Mutating a nanobody against a HicB-like antitoxin

The starting design is a 118-residue nanobody that rests all three CDR loops on a HicB-like antitoxin domain-containing protein from Bacillota, covering a patch of strands, loops and helix. Every structure and binding outcome described here comes from computational prediction rather than measurement.

Target sequence: MNDNYTYPAIIDYNEEGFINIIFPDFDNAFTCVPKGEDYITAAQDVLALTINDIEESGSNLPEKTNVEKIEIRENQKIIYINVWMPYHRSQIKVVYVKKTLTIPTWIDELAKANNINFSATLVEAIKRKLSLR

Starting design: EVQLVESGGGLVQPGGSLRLSCAASGFTFRKYLMSWVRQAPGKGLEWIGRIDQVGRTNYNPSLQSLVTISRDNSKNTLYLQMNSLRAEDTATYYCARVNPKTLDYEYWGQGTTVTVSS

Predicted starting complex, target first:
Amino acid sequence: MNDNYTYPAIIDYNEEGFINIIFPDFDNAFTCVPKGEDYITAAQDVLALTINDIEESGSNLPEKTNVEKIEIRENQKIIYINVWMPYHRSQIKVVYVKKTLTIPTWIDELAKANNINFSATLVEAIKRKLSLR
Amino acid sequence: EVQLVESGGGLVQPGGSLRLSCAASGFTFRKYLMSWVRQAPGKGLEWIGRIDQVGRTNYNPSLQSLVTISRDNSKNTLYLQMNSLRAEDTATYYCARVNPKTLDYEYWGQGTTVTVSS
Repeated sequence: MNDNYTYPAIIDYNEEGFINIIFPDFDNAFTCVPKGEDYITAAQDVLALTINDIEESGSNLPEKTNVEKIEIRENQKIIYINVWMPYHRSQIKVVYVKKTLTIPTWIDELAKANNINFSATLVEAIKRKLSLR
Repeated sequence: EVQLVESGGGLVQPGGSLRLSCAASGFTFRKYLMSWVRQAPGKGLEWIGRIDQVGRTNYNPSLQSLVTISRDNSKNTLYLQMNSLRAEDTATYYCARVNPKTLDYEYWGQGTTVTVSS
């Protein structure tokens, strides 16, 4: 398994009100968003799901299509979409570990008085520090 | 054989709510973008919305506040939640599998009828 994959995506503007995203190297990797919305995230989510399915089946991923051979119709463009699979794999199957930590007593007392969930807070802080979603 | 079977229709009072189900078989459900459409008596087809493989939804703007589409890939089932129903929502409701290249509906269910009446 690799950590990074990049594949071309066709961005299609032909449907009124929507942006359609199609990955020519995969049979059923496509999605859409309303015009004006973030289509990069949508493209990444579908690509990552498709890659994860192929990896779990034990199959090899397709080689990228040569973009020069892709027929582009009116109101279409090609962009490359990169996914970092460790993030996406972890969102599909969450496994928890236990950690033993030491914190100042005054922080512990305040956190308990305010019903702070230590585990959730730690996970969120690490995600923020790493710029994870 | 690809099969889509809608259920959950029936008679409902105005202002009521209803959840429709679509049971899918004969294909790998989780890999497909799915859609709900409806047809009122004597009218053409009206697109309700669609849901992709990761659960991202897109709706007909005129219905967006009234409907919610969801899927349960473990049960191979597509859902349509409808709220605040009116007489104009009386229709036969269909689920459809969407062709990823054309966005046309390549397989349809037989439909389930919703009647909104006092």

Residues are numbered sequentially along each chain, with no antibody scheme. The binder's L33, P100 and L103 gather around target F30, and its framework W47 meets target F18. In CDR1, R30 pairs with target D53 and Y32 leans on target N28. In CDR2, R50 and R56 form salt bridges with target E15 and D45, V54 touches the helix, and D52, Q53 and N58 hydrogen-bond to target T31, N28 and C32, respectively. Each new design is made from the best so far, called the parent, and compared with it.

1. Q: What happens with D to K at position 52 and N to L at position 58? A: The pair is predicted to be strongly deleterious. In the parent, these CDR2 residues hydrogen-bond to target T31 and the backbone of target C32. The new design has no reliable pose, but reversing a charge and removing a polar amide plausibly disrupts its attachment to that strand.

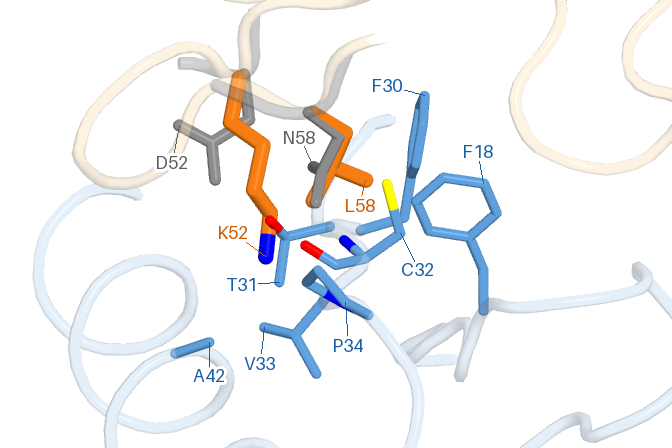
D to K at position 52 and N to L at position 58, laid onto the parent's pose near target T31 and C32, with old side chains gray, new ones orange and target residues blue. Each close-up shows one of several predicted models, with close polar atoms joined by dashes; a bond that most other predictions lack is treated as absent in the text.

2. Q: How about Y to R at position 32 with D to N at position 52? A: This design underperforms badly in silico and cannot be placed with confidence. The mutations remove the ring lying against target N28 and the charge beside target T31. Either loss could be responsible.

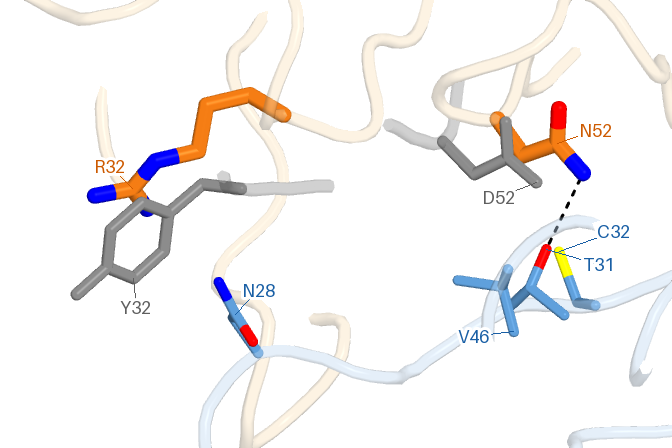
Y to R at position 32 and D to N at position 52, with target N28 and T31.

3. Q: What follows from L to R at position 33 and D to T at position 52? A: They are predicted to diminish binding sharply, and no dependable pose emerges. Arginine brings charge where leucine meets the nonpolar ring of target F30, while threonine may not reproduce aspartate's bond to target T31. The two effects cannot be separated.

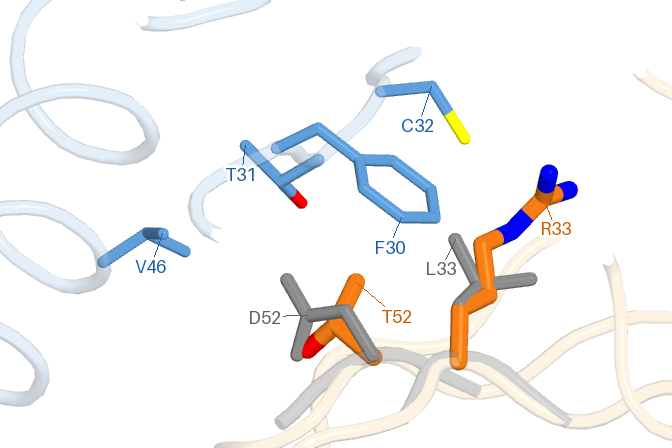
L to R at position 33 and D to T at position 52, overlaid on the parent's pose near target F30 and T31.

4. Q: What does P to A at position 100 do? A: It is predicted to be beneficial, and this design becomes the parent. Proline in CDR3 touches target F30, whereas alanine lies against target N28. Binder R50 trades its contact with target C32 for a hydrogen bond to target N20, and binder D52 loses its packing against target T31. A smaller, less constrained residue may let the loop settle more comfortably.

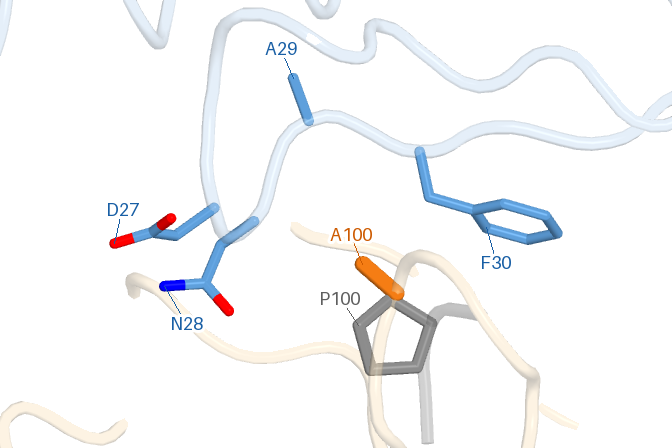
P to A at position 100, with target N28 and F30.

5. Q: How do N to V at position 58 and K to H at position 101 fare? A: Together they underperform in silico. Valine adds contact with target V33 and P34, but its side chain cannot hydrogen-bond to the backbone of target C32. Histidine bonds to the target backbone at D27, where lysine reaches P24. The added nonpolar contact may not repay the lost bonds.

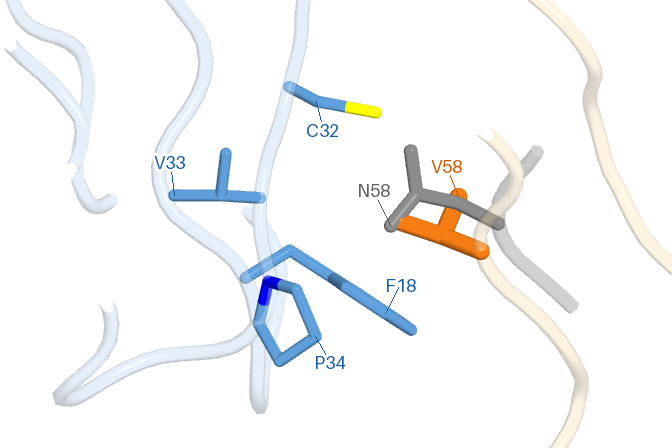
N to V at position 58, with target F18, C32, V33 and P34.

6. Q: What about R to V at position 56 with K to M at position 101? A: The combination is predicted to be highly deleterious, leaving the pose uncertain. Binder R56 pairs with target D45, and binder K101 bonds to the backbone of target P24. Nonpolar side chains can do neither, which probably suits this acidic site poorly.

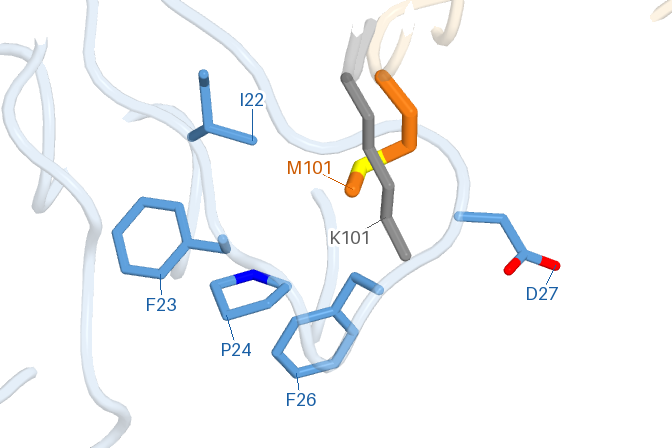
K to M at position 101, with target I22, P24 and D27.

7. Q: What comes of L to M at position 33? A: It is predicted to be neutral, so the parent stays. Methionine keeps leucine's contact with target F30 and also reaches target T31. Nearby, binder R50 and D52 regain packing, while R50 loses its bond to target N20. These shifts may roughly cancel.

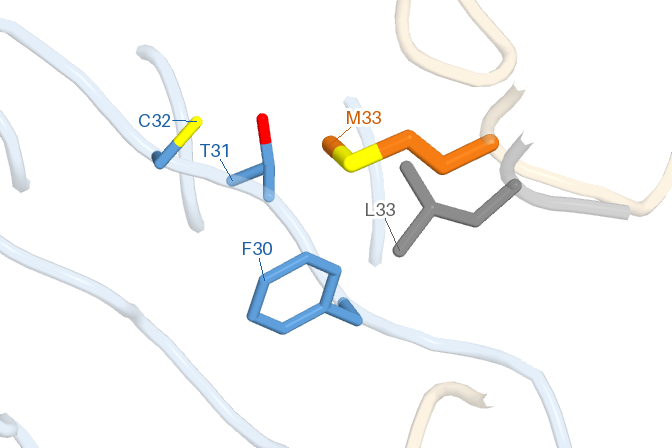
L to M at position 33, with target F30, T31 and C32.

8. Q: What is the effect of K to L at position 31 and Q to H at position 53? A: The pair is predicted to diminish binding greatly. In the parent, K31 only grazes target N28 and D53, while Q53 hydrogen-bonds to the backbone of target N28. A histidine ring might miss that bond, though there is no trustworthy pose to confirm it.

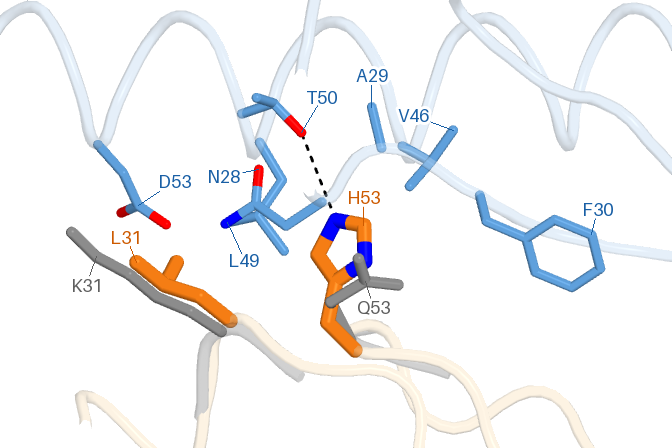
K to L at position 31 and Q to H at position 53, with target N28, F30 and D53.

9. Q: And K to L at position 31 with V to A at position 54? A: This design outperforms by a wide margin in silico and becomes the parent. Leucine rests against target D53, and its backbone hydrogen-bonds to target N28. Alanine only brushes target D45 and L49, where valine sits closely, and binder L33 and D52 gain packing against target T31. Less bulk against the helix may help the loops seat, although neither mutation is tested alone. Since L31 is tolerated here, histidine is the likelier problem in design 8.

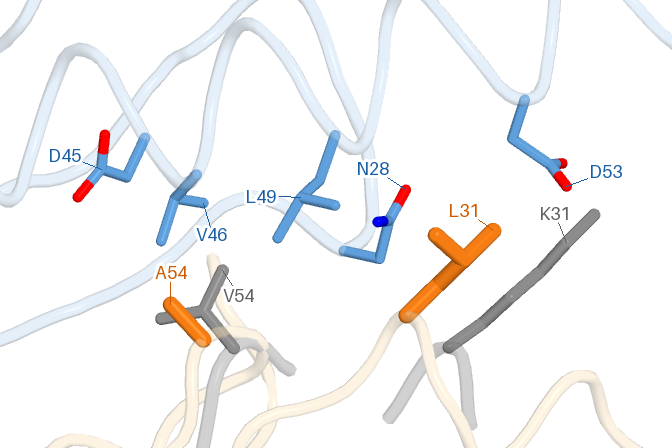
K to L at position 31 and V to A at position 54, with target N28, D45, L49 and D53.

10. Q: What happens with L to M at position 33 and L to V at position 103? A: They are predicted to be deleterious. Methionine meets target F30 and T31 just as leucine does, while the shorter valine keeps target F30 but loses N20 and I22. Hydrogen bonds from binder L31 to target N28 and from binder Q53 to the target F30 backbone also disappear, which may explain the decline.

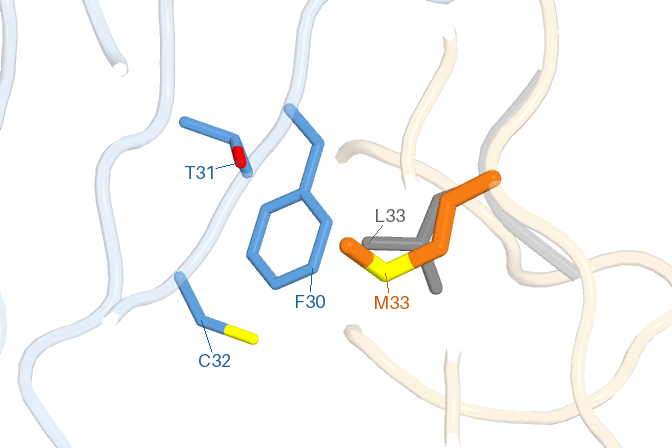
L to M at position 33, beside target F30 and T31.

11. Q: How about R to N at position 30 with R to Q at position 56? A: The design underperforms severely in silico, with no settled pose. These arginines form salt bridges with D53 and D45 on the target helix. Their replacements are polar but shorter and uncharged, suggesting that polarity alone is insufficient at one or both positions.

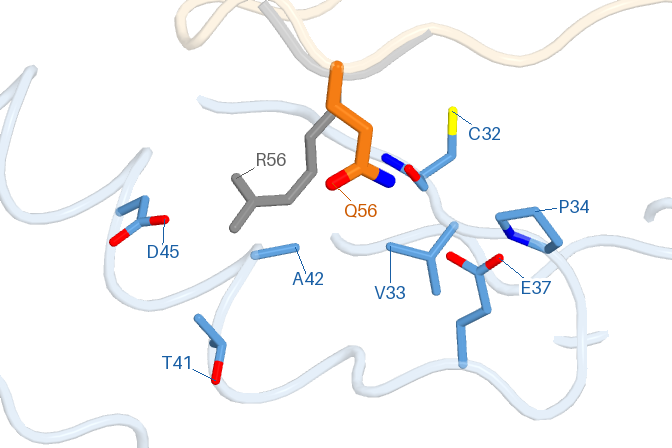
R to Q at position 56, laid onto the parent's pose near target A42 and D45.

12. Q: What does L to M at position 33 do alone in the current parent? A: Here it is predicted to diminish binding. Contact with target F30 and T31 persists and binder K101 gains a bond to target P24, but binder Q53 again loses its bond to the target F30 backbone. Unlike in design 7, leucine already reaches target T31, so methionine may disturb the fit while offering nothing new.

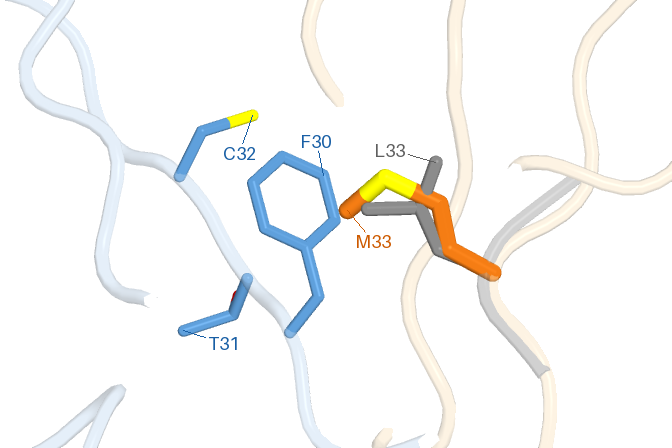
L to M at position 33, near target F30, T31 and C32.

13. Q: How do L to I at position 31 and L to Y at position 103 fare? A: They are predicted to be strongly deleterious. Isoleucine touches target N28 and D53 but lacks leucine's backbone hydrogen bond. Tyrosine keeps the contacts with target N20, I22 and F30. Binder Q53 loses its bond to target F30, and binder K101 its salt bridge to target D27. Altered branching or added bulk may displace the loops.

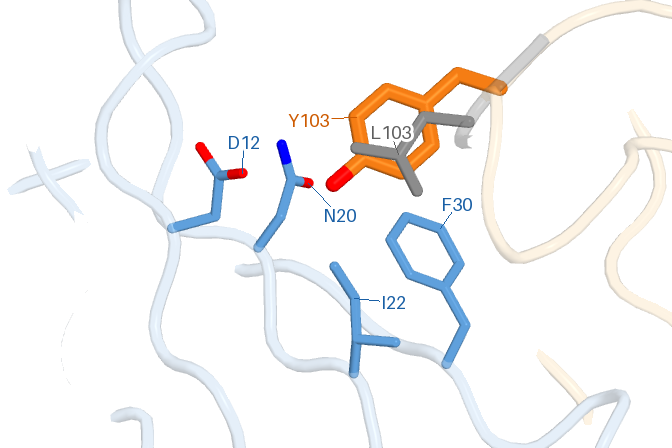
L to Y at position 103, with target N20, I22 and F30.

14. Q: What follows from L to V at position 103 and D to E at position 104? A: The pair is predicted to boost binding, and both are carried forward. Valine retains target I22 and F30 while giving up N20; neither acid at binder position 104 makes steady contact. Binder A100 now reaches target F30, and binder K101 lies against target P24 and bonds to its backbone. CDR3 seems to fit better, but the credit cannot be divided.

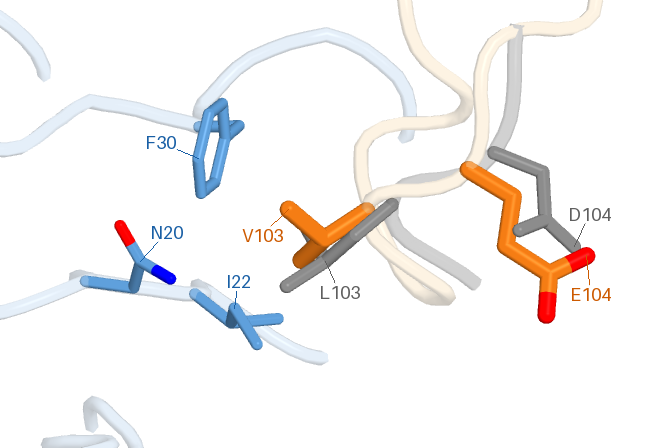
L to V at position 103 and D to E at position 104, with target N20, I22 and F30.

15. Q: What about L to Q at position 31 with A to D at position 54? A: In silico, this design greatly underperforms its parent. Glutamine still engages target N28 and D53, but aspartate puts a negative charge beside target D45. Binder Q53 loses its hold on target F30 and V46. Repulsion at the helix is a plausible cause, though glutamine may contribute.

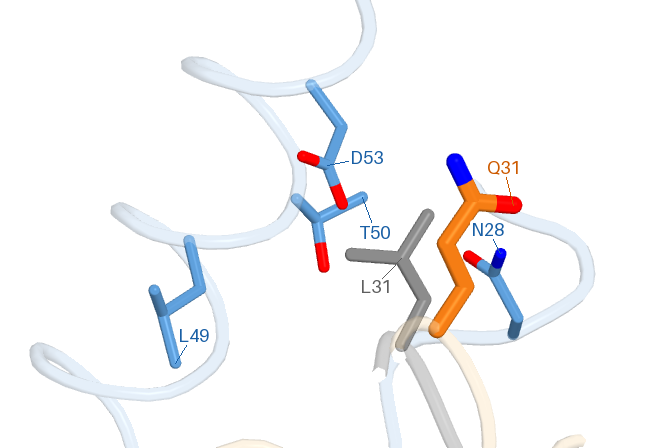
L to Q at position 31, with target N28 and D53.

16. Q: What comes of R to I at position 56 and A to P at position 100? A: They are predicted to diminish binding steeply, and the binder cannot be positioned reliably. Isoleucine cannot keep the salt bridge to target D45. Proline replaces an alanine touching target N28 and F30, undoing design 4. Both probably cost something.

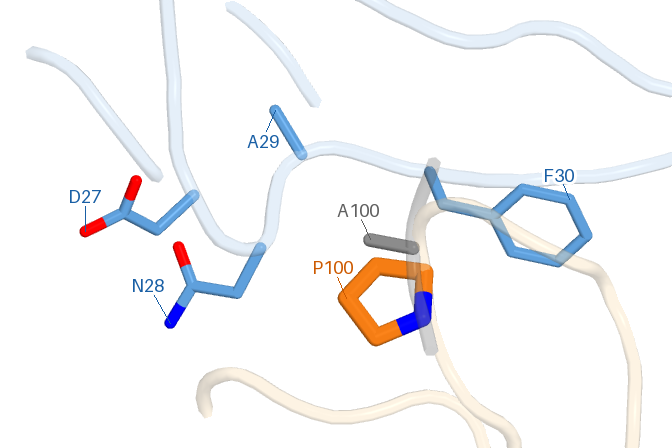
A to P at position 100, with target N28 and F30.

17. Q: What is the effect of L to Q at position 33 and A to I at position 100? A: The pair is predicted to be very deleterious. Glutamine stays against target F30 but loses T31, while isoleucine keeps target F30 and trades N28 for D27. Binder Q53 and R56 also lose packing against the helix. The area around target F30 may tolerate added polarity or bulk poorly.

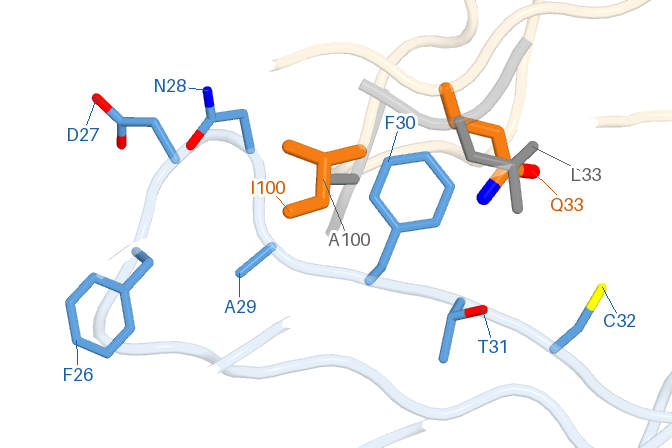
L to Q at position 33 and A to I at position 100, with target D27, N28, F30 and T31.

18. Q: What does N to H at position 58 do? A: It underperforms in silico. Histidine keeps target F18 and reaches P34, but loses the hydrogen bond to the target C32 backbone. Binder D52, A100 and K101 also shed contacts. As in design 5, extra surface seems a poor substitute for asparagine's bond.

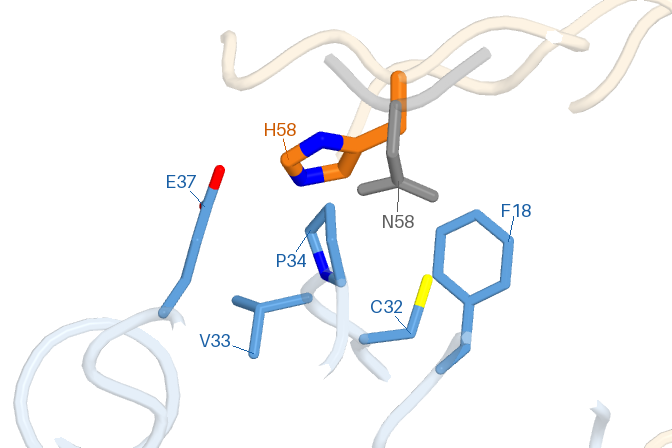
N to H at position 58, with target F18, C32 and P34.

The best overall is design 14, which has a confident modelled interface and far outperforms the start in silico. It carries K to L at position 31, V to A at position 54, P to A at position 100, L to V at position 103 and D to E at position 104.

Final design: EVQLVESGGGLVQPGGSLRLSCAASGFTFRLYLMSWVRQAPGKGLEWIGRIDQAGRTNYNPSLQSLVTISRDNSKNTLYLQMNSLRAEDTATYYCARVNAKTVEYEYWGQGTTVTVSS

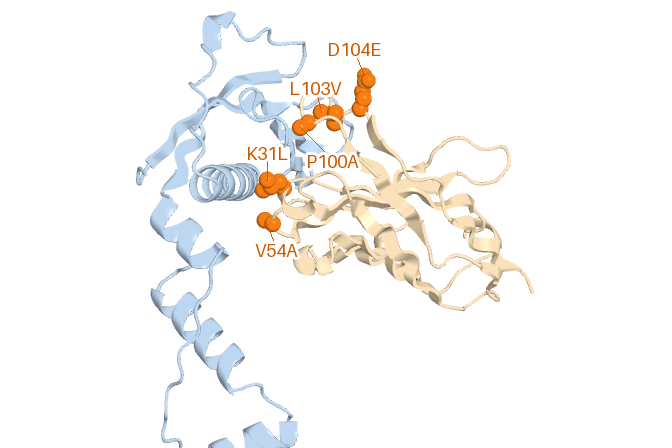
The whole final complex, with the target pale blue, the binder pale orange and side chains that differ from the start as orange spheres.

The predictions favor a binder that surrounds target F30 with modest nonpolar side chains: L33, V98, A100 and V103. Its aromatic W47 and Y32 cover target F18 and N28. Beside the helix, they favor leucine at binder position 31 together with a small alanine at 54.

They also favor keeping the polar contacts. Binder D52 bonds to target T31, and binder Q53 and N58 bond to the target backbone. Binder R30, R50, R56 and K101 supply positive charges opposite target D53, E15, D45 and D27, respectively. Much of this evidence comes from paired mutations, and R50, W47 and V98 are never varied, so individual contributions remain uncertain.

The changes to avoid, by these predictions, are removing those charges, placing an acid beside target D45, adding polar or bulky side chains around target F30, and giving up hydrogen bonds to the target backbone for extra packing.